A groove lined with aliphatic and aromatic side chains poses a problem of fit: a ligand must fill it without crowding it, while accommodating the charges and exposed backbone along its rim. The target here, a phosphatidylglycerol/phosphatidylinositol transfer protein from Diaporthe, presented such a site to a 78-residue minibinder with two helices. All structures were models, and computation, rather than measurement, decided whether a substitution helped, hurt or left binding unchanged.

Target sequence: MKPSTIITVISGAIASSGTVSLPDEGEDTQDTSINEARPPATDDIPGKNPFSLCRGDHSRDIAEINQIDLIPNPPVKGQDLTVLAAGTLHDAIEKGTAVDIKVKFIGSVVYHHRFDVCDELEKMGQSCPLPAGPVYFNETFPIIKKIPHGNFFVHADAWSGNGAAVTCFDGKLRF

Starting binder: PPPPPPSSGDRSIARAFLALFFMAAAMIIAALEALAEVMDDNGDDDDDDSDDDIRRRVQRKMDEKMDEYFRRFAARLA

Each variant was built on the best design so far, the incumbent, and compared with it. All substitutions were in the binder; residues numbered above 78 belong to the target.

The first variant combined P1I, M62I, Y69M and R76Y, and was predicted to impair binding severely. In the second helix, M62 had rested on target Y111, Y69 on F141, and R76 had formed a salt bridge with E139; P1 had no lasting contact. The variant could not be placed reliably, leaving the cause unresolved.

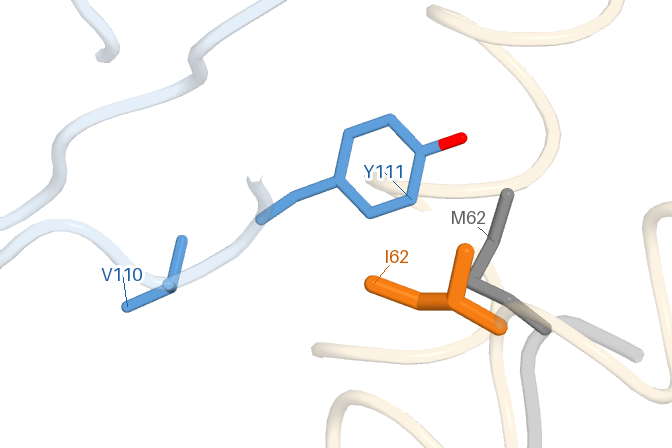
M62I beside target V110 and Y111, with the old side chain gray, the new one orange and target residues blue. Dashes in these pictures mark polar contacts in a single prediction; the discussion ignores those that don't recur across predictions.

F17A, L32R, L35Y and D40Q together were predicted to weaken binding greatly, and no dependable complex emerged. L32 had sat among target I147, F152 and F175, a plausibly costly place for arginine's charge. The variant also removed the ring lying on V135, enlarged the residue against F105 and gave up the salt bridge to K146.

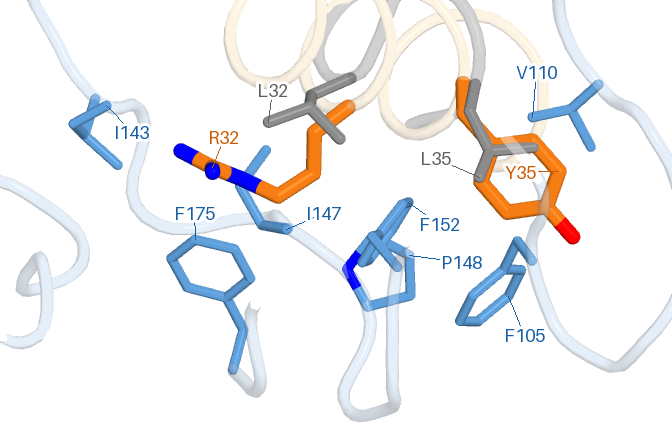
L32R and L35Y with target F105, I147, F152 and F175.

With A26L and I28Y, the modelled interface deteriorated sharply. Both first-helix side chains grew: A26 had only grazed target F141, while I28 had lain against V154. Crowding was a possible cause, though the binder's position was too uncertain to show it.

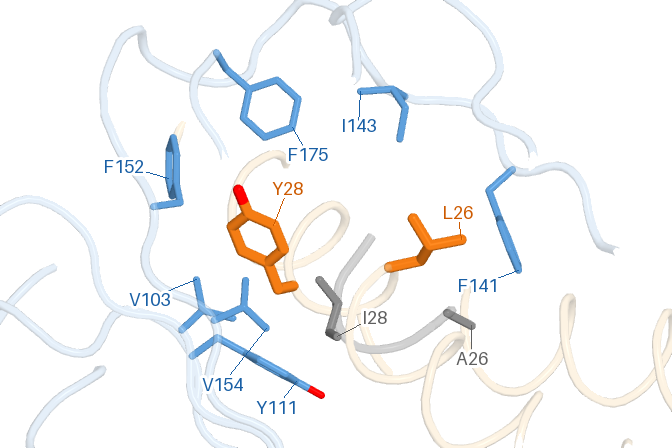
I28Y and A26L near target F141 and V154.

P1S with A16L left predicted binding essentially unchanged. Residue 1 stayed clear of the target, and leucine added Q126 to alanine's contact with L130. Extra nonpolar bulk beside this target loop seemed merely tolerated, and the starting design remained the incumbent.

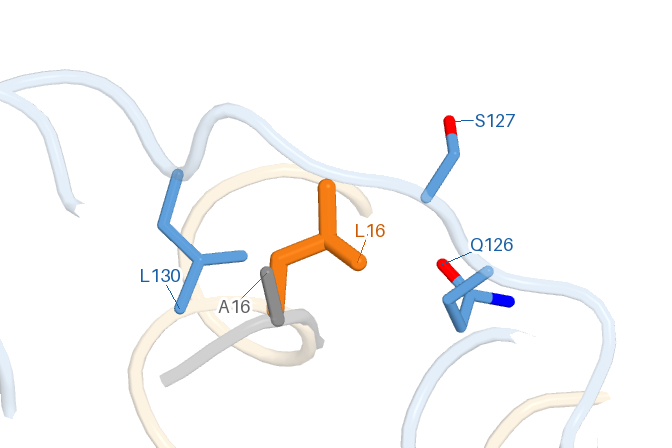
A16L beside target Q126, S127 and L130.

I29V alone made no appreciable difference to the modelled interface and was not adopted. Valine met target F141 and I143 just as isoleucine had, suggesting that the extra carbon was dispensable.

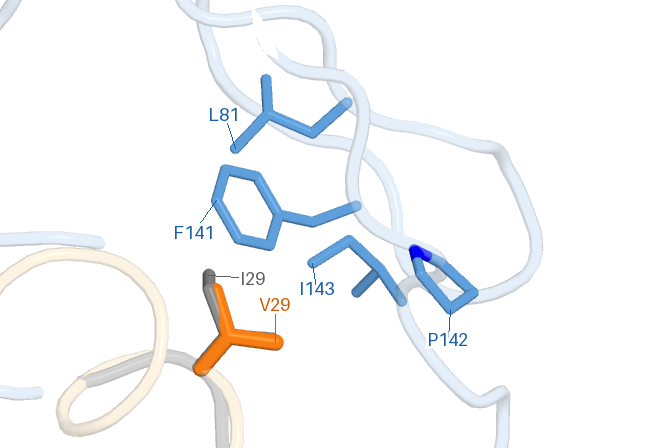
I29V beside target F141 and I143.

A36R and R76H were predicted to impair binding severely, leaving no trustworthy model. The first put a long cation where alanine had touched target K146; the second removed the arginine paired with E139. Either electrostatic change could have been responsible.

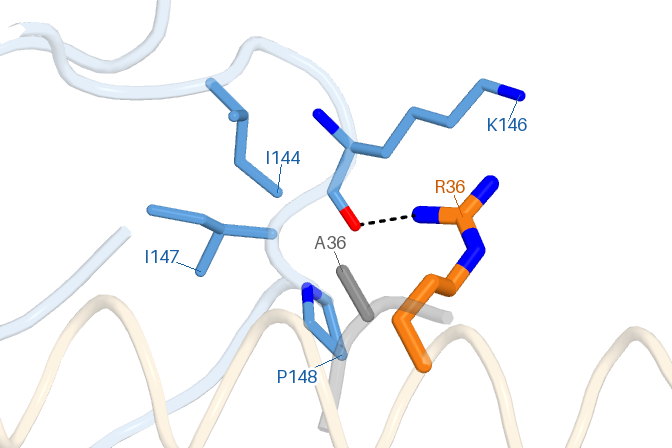
A36R near target I144, K146 and I147.

Binding was predicted to weaken with F17H and L20R. F17 had covered target V135 and Y136, and L20 had touched V117. Polar replacements probably suited these largely hydrophobic contacts poorly, although their arrangement could not be established.

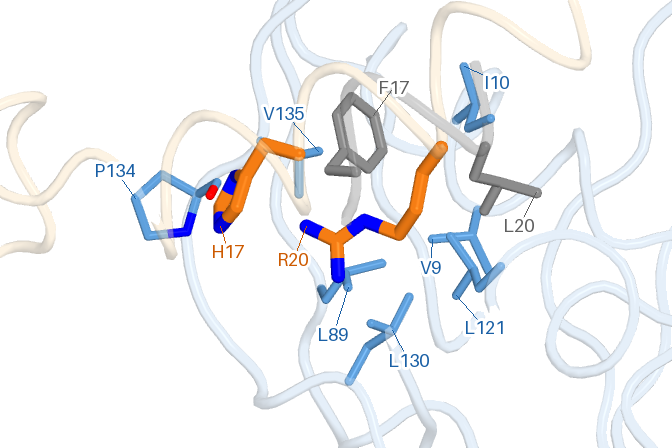
L20R and F17H with target L89, L121, L130 and V135.

A24V and L35Y were predicted to improve binding, and this variant became the incumbent. Valine extended alanine's glancing contact with target I101 to F115 and F169. Tyrosine kept leucine's partners, F105, V110, P148 and F152, presumably offering them a broader face. Neither earned the credit alone, but Y35 was evidently acceptable without its earlier companions.

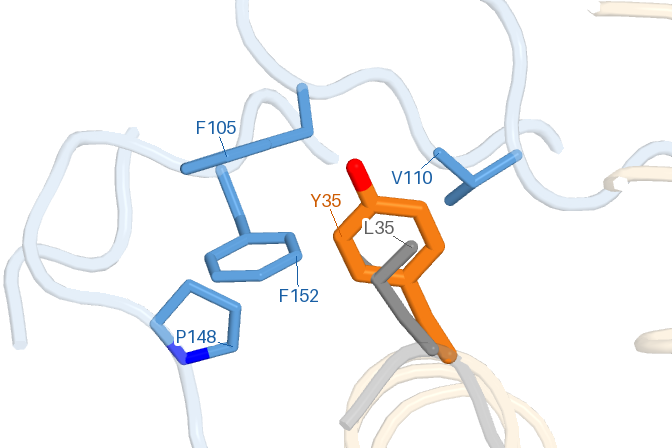
L35Y among target F105, V110, P148 and F152.

With L20T, F22Q, A26L and E33D, the modelled interface deteriorated greatly. The binder shifted: T20 exchanged target L130 for V99, Q22 kept F137 but lost E139 and F141, and D33 only brushed I144. L26 gained packing on F137 and F141, apparently too little to offset the loss of large hydrophobic side chains.

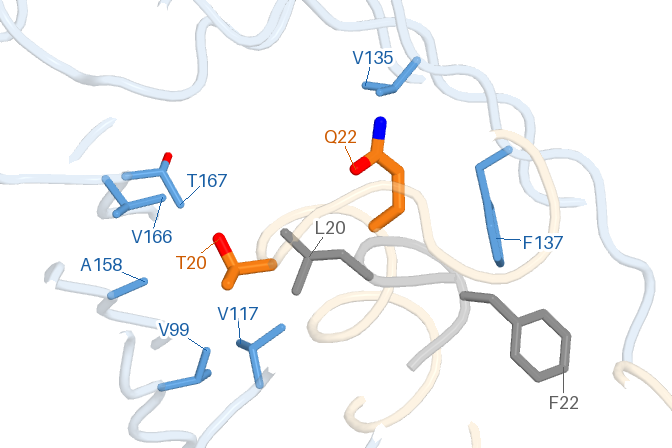
L20T and F22Q near target V99, V117 and F137, with the old binder laid onto the new pose.

F17Y and F21M were predicted to strengthen binding, and both were carried forward. Tyrosine retained phenylalanine's contacts with target L89 and V135, added L130 and P131, and hydrogen-bonded to the P131 backbone. Flexible M21 kept F137 and also reached V135. A hydroxyl on a full-sized hydrophobic ring may have suited this boundary between groove and loop, though the substitutions were not separated.

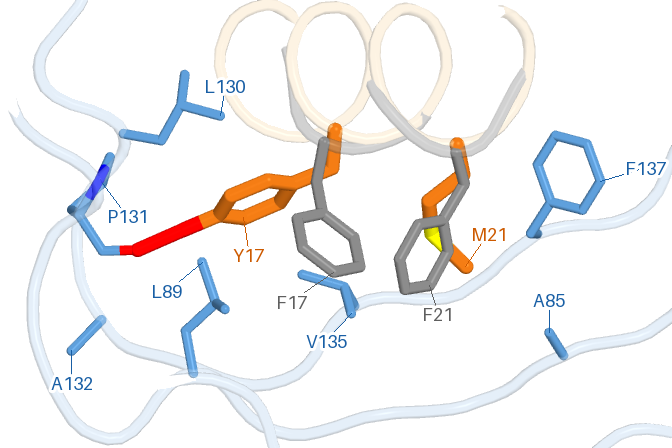
F17Y and F21M with target L89, P131, V135 and F137.

A31L, R55Q, F70L and R76H were predicted to weaken binding drastically. A31 had fitted against target V103 and Y111, R55 against V109 and V110, and F70 against M124. The salt-bridging R76 was again replaced, but without a credible complex no single cause could be assigned.

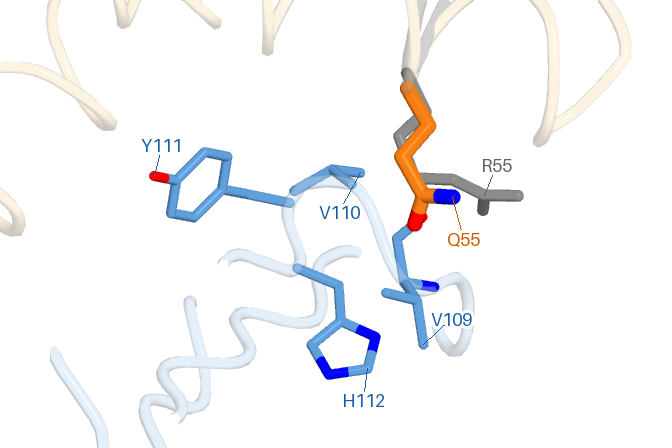
R55Q beside target V109, V110 and Y111.

The modelled interface deteriorated with A16S and A25L, despite added contacts. Serine formed hydrogen bonds to target Q126, which alanine had simply touched, and leucine added V83 to the F137 and F141 already bordering position 25. These contacts did not explain the decline.

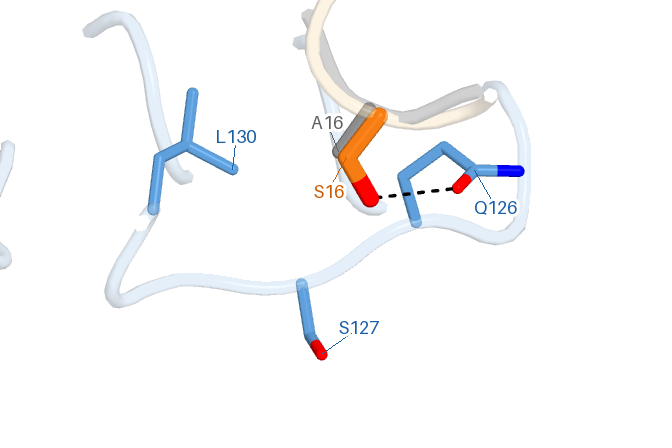
A16S beside target Q126, S127 and L130.

L32I, Y35I, M62R and F73Y were predicted to impair binding. I32 preserved packing on target F152 and F175, Y73 stayed on M124, and R62 added a hydrogen bond to Y111. I35, however, gained V103 while losing F105 and P148, so removing the ring was a plausible liability.

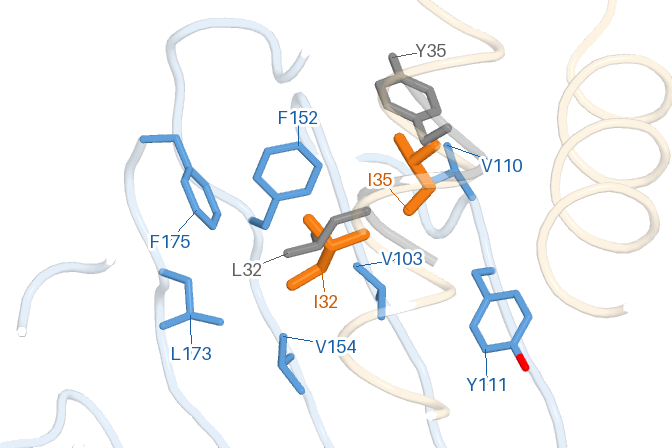
Y35I and L32I with target V103, V110, F152 and F175.

A16Q by itself was predicted to improve binding, giving a new incumbent. Whereas alanine had leaned on target Q126, glutamine hydrogen-bonded to the backbone of S127 and P129 and lay against L130. It apparently combined reach with polarity: leucine had lacked hydrogen-bonding groups, and the shorter serine had engaged only Q126.

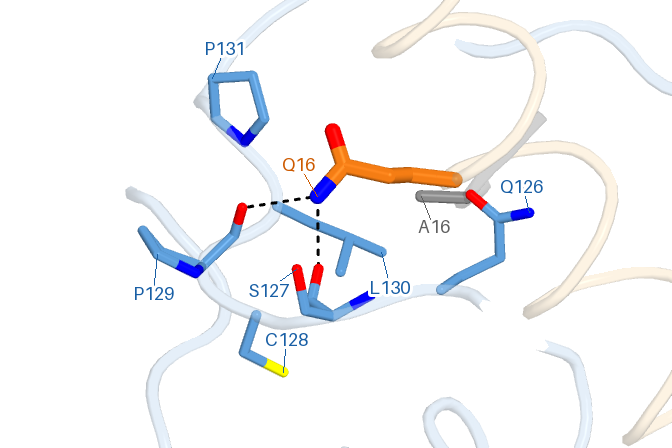
A16Q beside target S127, P129 and L130.

With I13T, M27H, L32I and F70Y, the modelled interface improved, and all four were retained. T13 stayed on target P131, H27 traded H113 for E120 while keeping I101 and F115, and I32 added I147 to its aromatic neighbours. Y70 preserved the contacts with K123 and M124 and hydrogen-bonded to E120. Engaging this helical glutamate may have helped, but the gain belonged to the set.

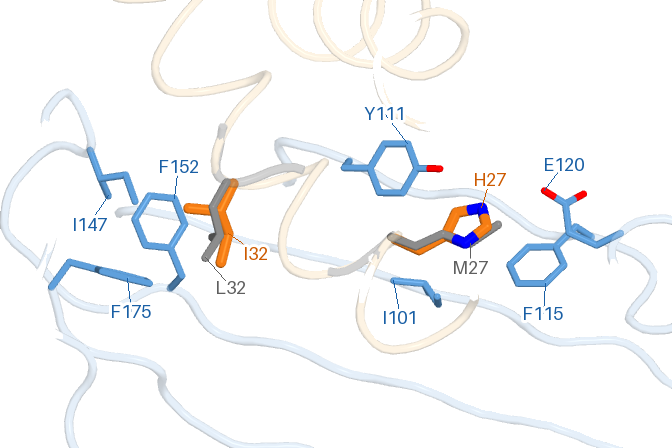
L32I and M27H with target F115, E120, I147 and F175.

L18F, I32V, E33F and V58A were predicted to weaken binding greatly. F18 lost target E139, V32 no longer reached F175, and A58 left Y111. The contacts of H27 and Y70 with E120 also vanished. F33 spread from I144 onto I143 and I147, seemingly without compensating.

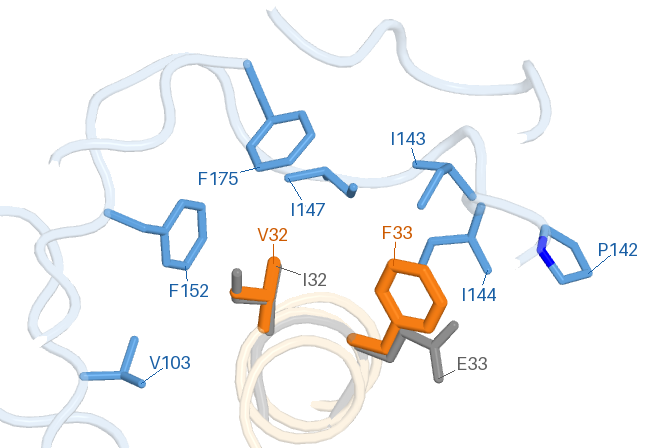
I32V and E33F with target I143, I144, I147 and F175.

The best design was therefore the incumbent carrying I13T, A16Q, F17Y, F21M, A24V, M27H, L32I, L35Y and F70Y. It had a confidently modelled interface and was predicted to bind far better than the starting design.

Final binder: PPPPPPSSGDRSTARQYLALMFMVAAHIIAAIEAYAEVMDDNGDDDDDDSDDDIRRRVQRKMDEKMDEYYRRFAARLA

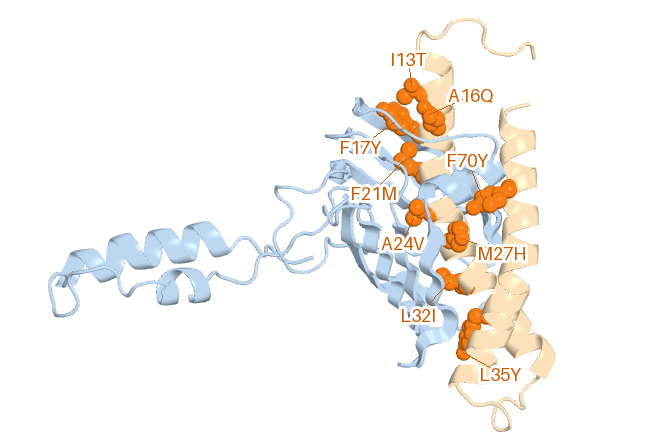
The final complex, with the target pale blue, the binder pale orange and side chains differing from the start as orange spheres.

The predictions favored a hydrophobic first helix filling the groove: binder L20 against target V117, M21 and F22 around F137, leucine or isoleucine at 32 against F152 and F175, and tyrosine at 35 beside F105 and P148. Position 29 accepted valine or isoleucine. At the rim, they favored polar groups able to reach a partner, with Q16 and Y17 meeting the target's loop backbone, H27 and Y70 meeting E120, and D40 and R76 remaining paired with K146 and E139. They disfavored variants that put charge at 20, 32 or 36, stripped the rings from 17, 22 or 35, or enlarged residues 25, 26, 28 or 31. These cautions came from combined substitutions, and of the gains only that of A16Q was isolated.